The target is an OsmC family protein from Bacteroidota: MTSKTYPVTVTIGQNGFTSEIKAGNHNLKADEPTAVGGNDLGPSPYDLLLSSLGACTAMTLKMYASRKGWDLKEVVVELSHSKDYYKDCMDCEETGTKVDLIERQIHIKGDLDEKQLERMMKIADKCPVHKTLTSETIIKTTLAE

The starting design is a 63-residue minibinder: GKYADNPYVSFYIRMWLQRFQGLSEEEALAELKKNAADFKDVLPDDIKTEEQLEQAVLEVIRQ

Modelled complex:
Amino acid sequence: MTSKTYPVTVTIGQNGFTSEIKAGNHNLKADEPTAVGGNDLGPSPYDLLLSSLGACTAMTLKMYASRKGWDLKEVVVELSHSKDYYKDCMDCEETGTKVDLIERQIHIKGDLDEKQLERMMKIADKCPVHKTLTSETIIKTTLAE
Amino acid sequence: GKYADNPYVSFYIRMWLQRFQGLSEEEALAELKKNAADFKDVLPDDIKTEEQLEQAVLEVIRQ
């Protein structure tokens, strides 16, 4: 019998929507805003989704700039999600289909010139979470005993 | 080894390996090689060929 490990566990009980998250050896909370019936004791599910992309983006940019010896002092990544017609989507325009759009705005502090900043914007796409979010994903659900 | 001891190479490879948890060493290497262009672009001074990428991935996995 093969044992499967799950690096992330999320637990919710009978009271409210506040959820306890164990990710590796780290403990977090998730919740919903009070406006939609939560207690606002942690980020929403979509905040967590955007946060994972933001963290992956920031870490990749820092690693890249450090490897190049560039004077990067700070990266701020601002993210949002919406449904929209994405005008660079060749098939979406013809069918009128809306897609999930994640916008990522990157602020860079440091002594970098225009060419270095252009490279940073291209490198932003090359983190593995970005790759996962732009690829087909299968979610397999099972009931545990 | 040369790649596993490199903090930039090992960090980037380990980030990617999180995508491929549960795969065998051979399977994970195959998946990473499909992204060789990104590795060459992000770490051009360290990874210039698919052979170098393969060596680097195996060093990180086996550490």

The site is mostly helical. The target offers nonpolar surface at Met59, Met63, Ile123 and Pro128, alongside positive charges at Arg67, Lys68, Arg119, Lys126 and Lys131. The binder meets it with Tyr8, Phe11, Tyr12, Met15, Trp16 and Arg19 from helix 1, Asp38, Asp41 and Val42 from helix 2, and Asp46 from the following loop. All structures and binding effects described here are computed, and none has been measured.

P44F, in the binder's loop, scores about level with the starting design. Pro44 only grazes the target's Lys68, and phenylalanine finds no lasting partner. The binder's Asp45 gains contact with target Arg67 and Lys68, while its Asp41 loses some contact with Arg119 and Lys126. The starting design remains the running best.

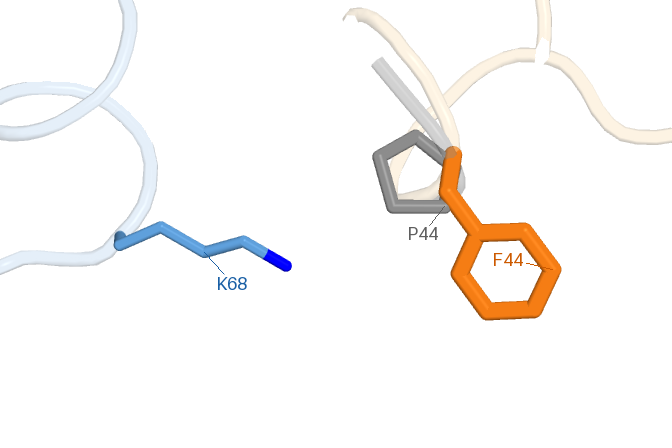
P44F near the target's Lys68, with the old side chain in gray, the new one in orange and the target in blue. Dashes in these pictures mark polar contacts in a single prediction; a bond that most other predictions lack is treated as absent in the text.

F11V/D41S/D46S scores far below the running best. It shrinks a helix 1 side chain that rests on target Met59 and Met63, and removes the acids that pair with Arg119, Lys126 and Arg67. The variant cannot be placed reliably on the target, and no single replacement can take the blame.

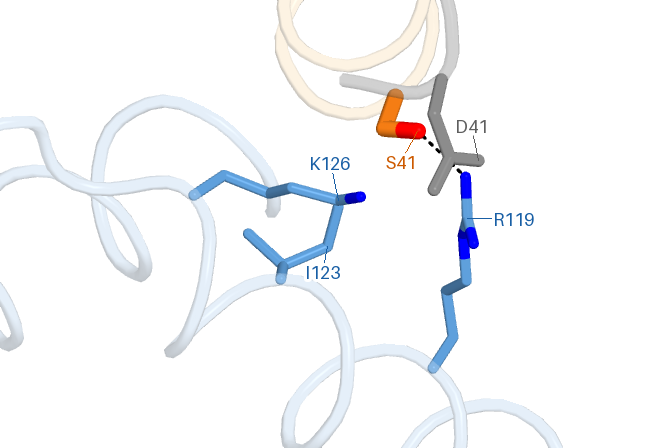
D41S beside target Arg119, Ile123 and Lys126.

V42W is disfavored by the calculation. On helix 2, Val42 sits against the target's Ile123 and Lys126. Tryptophan may be too bulky for that space, though the modelled arrangement is too uncertain to show it.

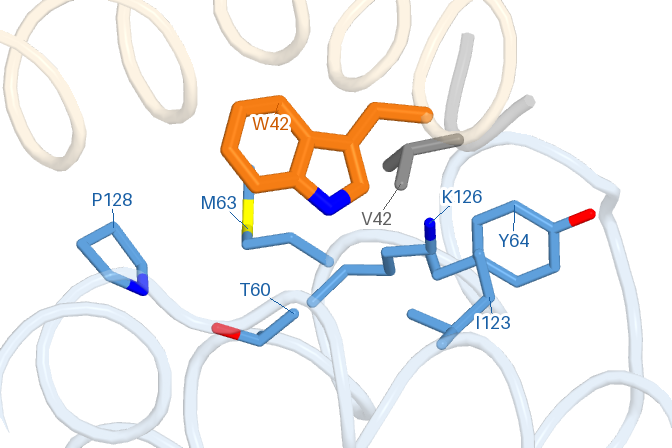
V42W among target residues including Met63, Tyr64, Ile123 and Lys126.

With P44E, the modelled interface improves greatly. Where proline hardly reached the target, glutamate forms salt bridges with Lys68 and Arg119 and a hydrogen bond to Tyr64. The binder's Asp45 also settles against target Arg67 and Lys68, but it did so with phenylalanine too, so the gain probably comes from placing an acid between two basic side chains. P44E is carried forward.

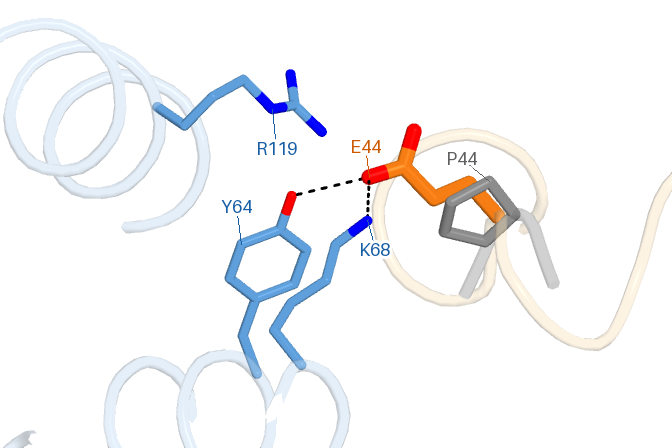
P44E with target Tyr64, Lys68 and Arg119.

Y8R scores far below the new running best. Tyr8, on helix 1, lies across the target's Met63, Ser66 and Arg67. Arginine gives up the aromatic ring and may be repelled by Arg67, but there is no dependable model of the complex to check this against.

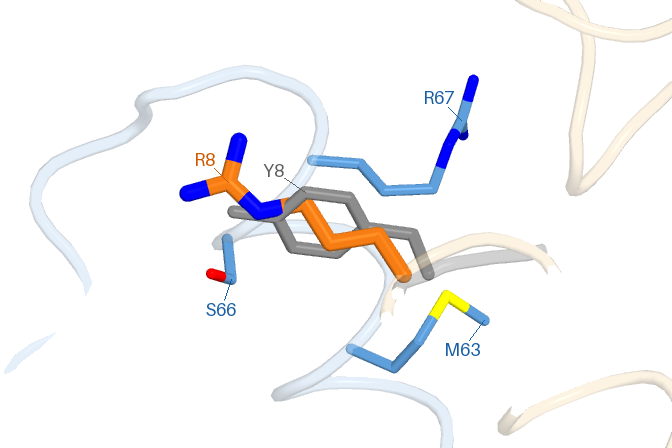
Y8R facing target Met63, Ser66 and Arg67.

The calculation favors N35L, which joins the running best. Asparagine and leucine at this helix 2 position both just brush the target's Lys131, so contacts do not explain the gain. Leucine's greater tendency to form a helix is one possible reason.

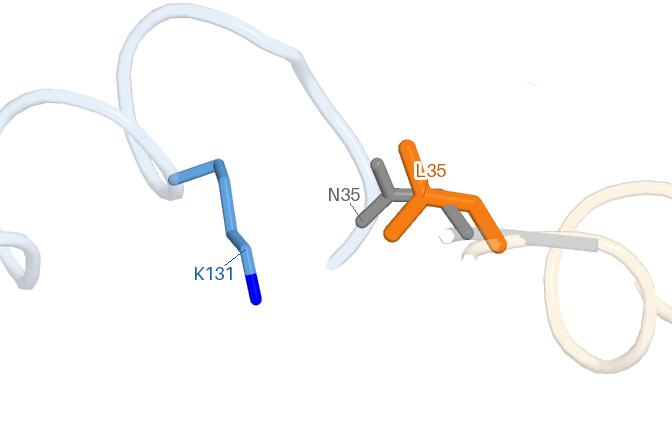
N35L near target Lys131.

The modelled interface deteriorates sharply with Y8L. Leucine still touches target Met63 and Arg67 but loses Ser66, while the binder's Tyr12 picks up target Thr60. Taken with the arginine result, this suggests that position 8 needs the broad, flat shape of tyrosine, and that being hydrophobic is not enough.

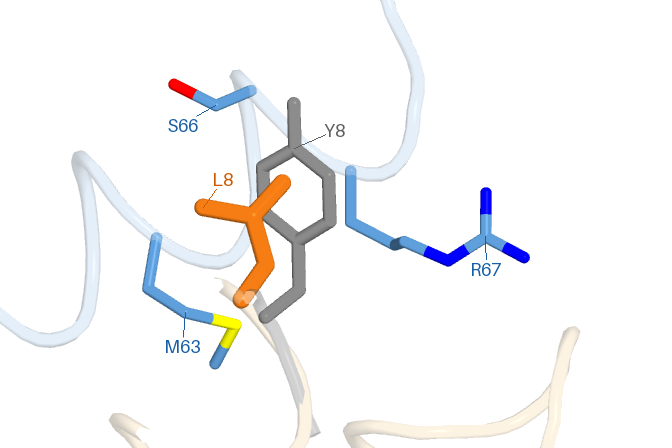
Y8L beside target Met63, Ser66 and Arg67.

L32M/D38M/Q52E scores above the running best, and all three replacements are kept. Positions 32, on helix 2, and 52, on helix 3, have no persistent target contact before or after. Met38 lies against the target's Lys126 as aspartate did, but without the salt bridge. The binder's Asp41 also loses its bridge to that lysine, while Trp16 gains contact with it. Nonpolar packing around the lysine's hydrocarbon stem may be worth more than the charge pairs, but this variant cannot separate the three replacements.

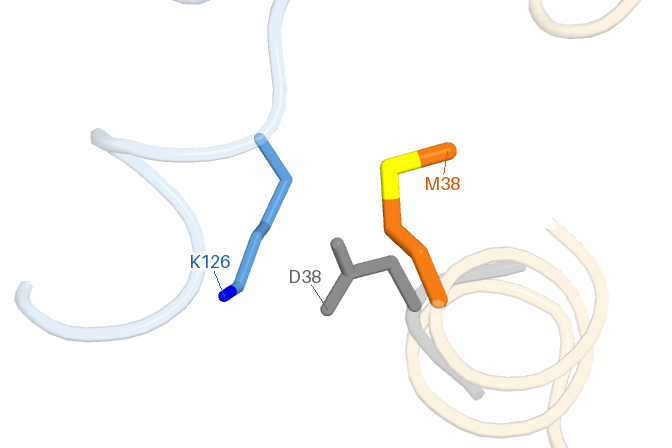
D38M next to target Lys126.

F11Y scores below the running best. Phe11 touches both Met59 and Met63 on the target, whereas tyrosine keeps only Met63. The added hydroxyl is probably a poor match for this greasy patch.

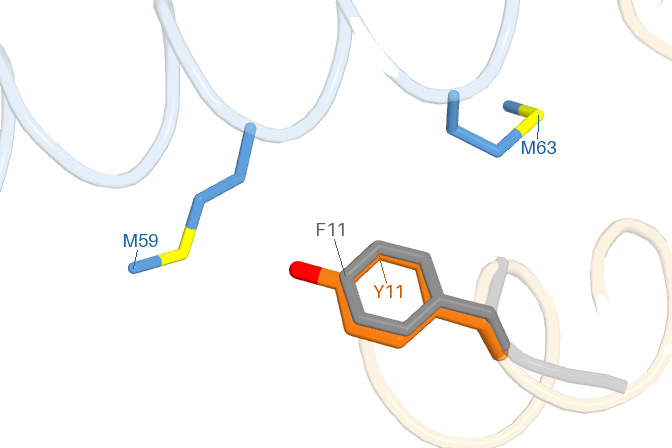
F11Y with target Met59 and Met63.

Y12K is strongly disfavored. On helix 1, Tyr12 both rests on the target's Met63 and hydrogen-bonds to the backbone of Lys126. Lysine preserves that bond, and the binder's Trp16 adds one to the same residue, but neither Lys12 nor the binder's Leu43 now touches Met63. Hydrogen bonding apparently cannot make up for the lost packing.

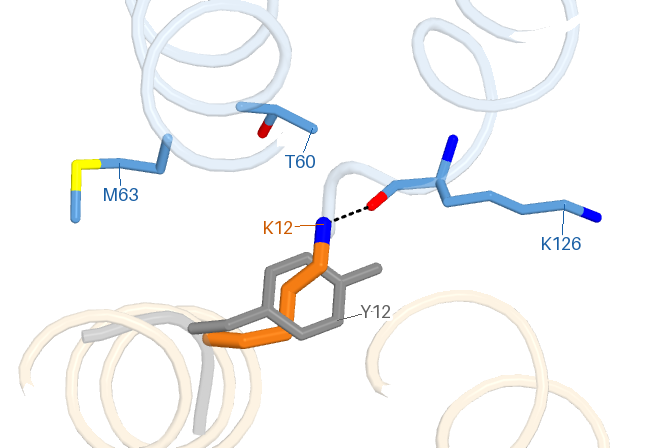
Y12K among target Thr60, Met63 and Lys126.

With E44W, the modelled interface deteriorates badly. Glutamate's links to target Tyr64, Lys68 and Arg119 vanish, tryptophan makes no stable contact in their place, and the binder's Val42 loses target Ile123. As with phenylalanine, an aromatic ring seems to offer little to this charged corner.

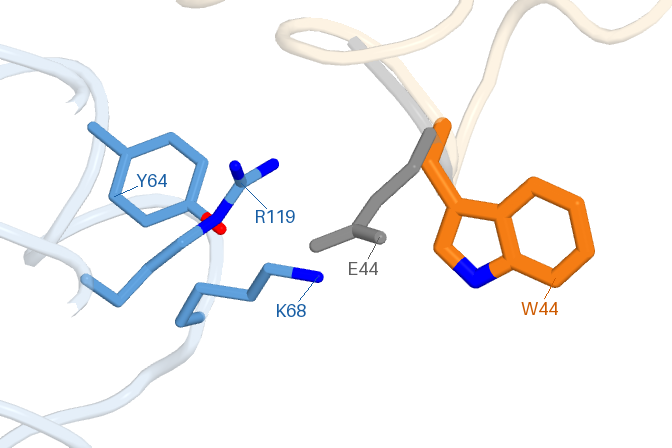
E44W near target Tyr64, Lys68 and Arg119.

W16Y scores far below the running best. From helix 1, Trp16 spans the target's Lys126, Cys127, Pro128 and Lys131. Tyrosine gains a hydrogen bond to the Lys126 backbone but no longer reaches Lys131, which suggests that the coverage of the larger ring matters more.

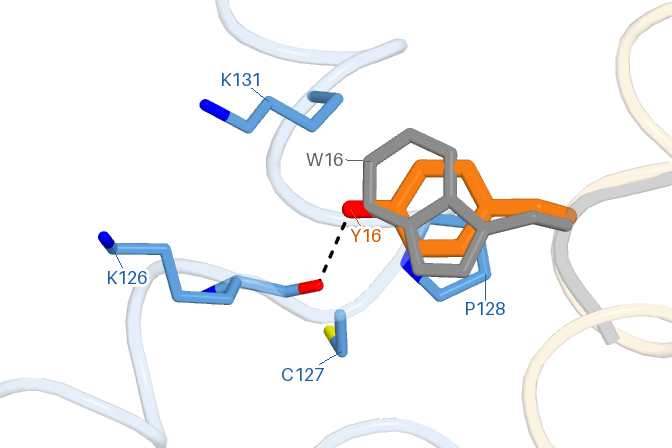
W16Y against target Lys126, Cys127, Pro128 and Lys131.

The calculation disfavors R19F. Arg19, on helix 1, lies along target Pro128 and Lys131 and hydrogen-bonds to Thr132. Phenylalanine touches the same residues but cannot make that bond, and the binder's Trp16 loses contact with target Lys126. Either loss could contribute.

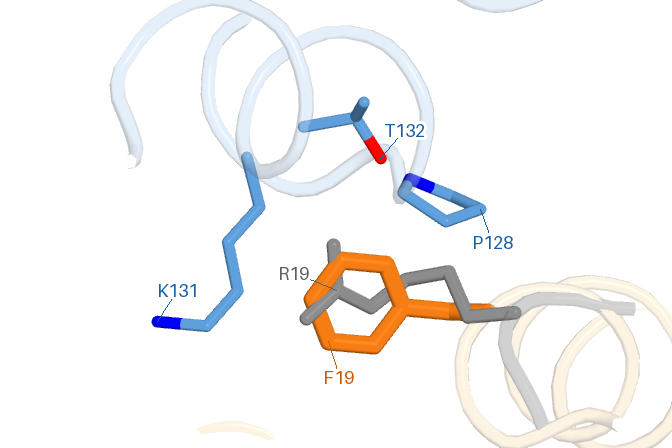
R19F with target Pro128, Lys131 and Thr132.

M38A makes the modelled interface deteriorate markedly. Alanine scarcely reaches the target's Lys126, and the binder's Trp16 loses that lysine too. The salt bridge from binder Asp41 to Lys126 returns without rescuing the variant. Position 38 seems to need enough length to lie against the lysine, as both aspartate and methionine do.

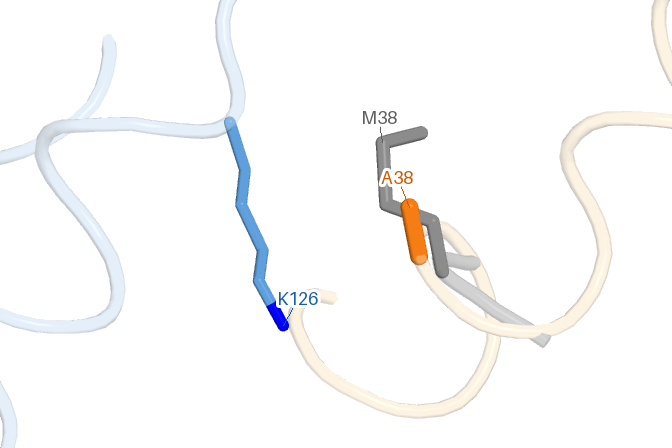
M38A beside target Lys126.

W16F scores below the running best. Phenylalanine retains all of tryptophan's target partners, Lys126, Cys127, Pro128 and Lys131, so the contacts alone do not explain the drop. A smaller ring may cover them less fully. Keeping Lys131 could be why it costs less than tyrosine.

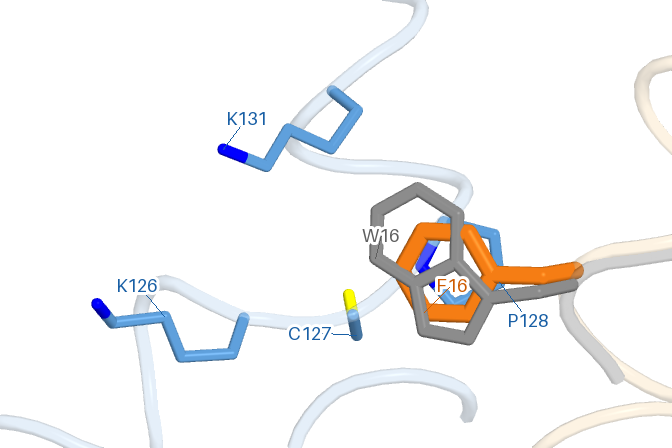
W16F with target Lys126, Cys127, Pro128 and Lys131.

Y12H/W16F/L43I is heavily disfavored by the calculation. His12 touches target Thr60 but loses both Met63 and the bond to the Lys126 backbone. Phe16 here misses target Lys131, and in the loop, Ile43 gives up leucine's contact with Met63. Binder Tyr8 and Asp41 gain polar links to target Ser66 and Lys126, respectively, without making up the difference. Since W16F alone costs less, the other replacements probably add to the damage.

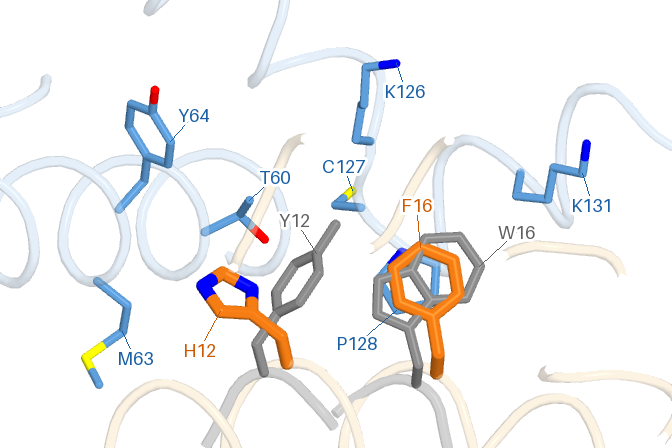
W16F and Y12H among target residues including Thr60, Met63, Lys126, Pro128 and Lys131.

Y12F/D41V/L43I scores far below the running best. Phe12 rests on target Thr60, Met63 and Tyr64 but has no hydroxyl for the Lys126 backbone. Val41 forfeits the salt bridge and backbone hydrogen bond to target Arg119, and Ile43 again leaves Met63. The binder's Val42, Glu44 and Asp45 each lose some packing, although its Tyr8 and Trp16 gain hydrogen bonds. The end of helix 2 and the loop appear to loosen, but each replacement's share is unknown.

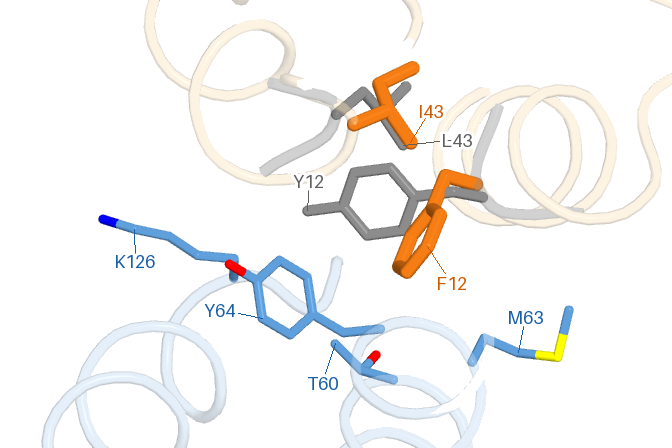
Y12F and L43I with target Thr60, Met63, Tyr64 and Lys126.

The overall best design carries L32M/N35L/D38M/P44E/Q52E. It scores far above the starting design, and its interface is predicted with confidence.

Its sequence is: GKYADNPYVSFYIRMWLQRFQGLSEEEALAEMKKLAAMFKDVLEDDIKTEEELEQAVLEVIRQ

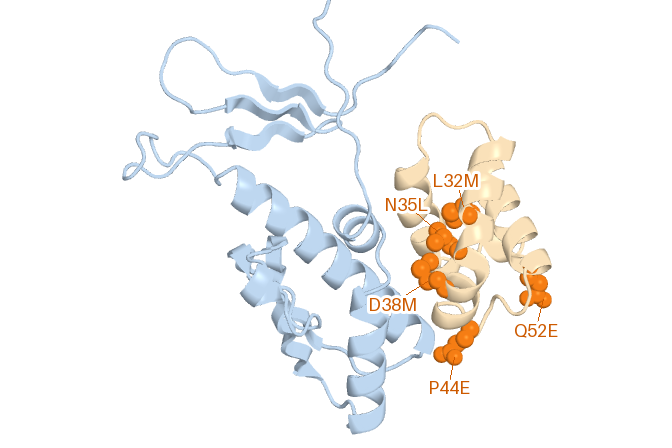
The whole final complex, with the target in pale blue, the binder in pale orange and the side chains that differ from the start as orange spheres.

Against this target, the predictions favor a binder with an aromatic face on helix 1. Tyr8, Phe11 and Tyr12 gather around the target's Met63, with Tyr12 also bonding to the Lys126 backbone. The binder's Met15, Trp16 and Arg19 cover target Pro128, with a large ring preferred at 16 and a long hydrogen-bond donor at 19. On helix 2, the favored design sets Met38 and a compact Val42 against target Lys126, and has leucine at 35, at the edge of the interface.

The predictions also favor acids facing the target's Arg67, Lys68 and Arg119. The binder's Glu44 is the clearest case, accompanied by Asp41, Asp45 and Asp46, while neighboring Leu43 reaches target Met63. The calculation argues against shrinking the aromatic residues or swapping them for basic ones, adding a hydroxyl at 11, trimming 38 to alanine, crowding 42 with tryptophan, and giving up the negative charge at 44.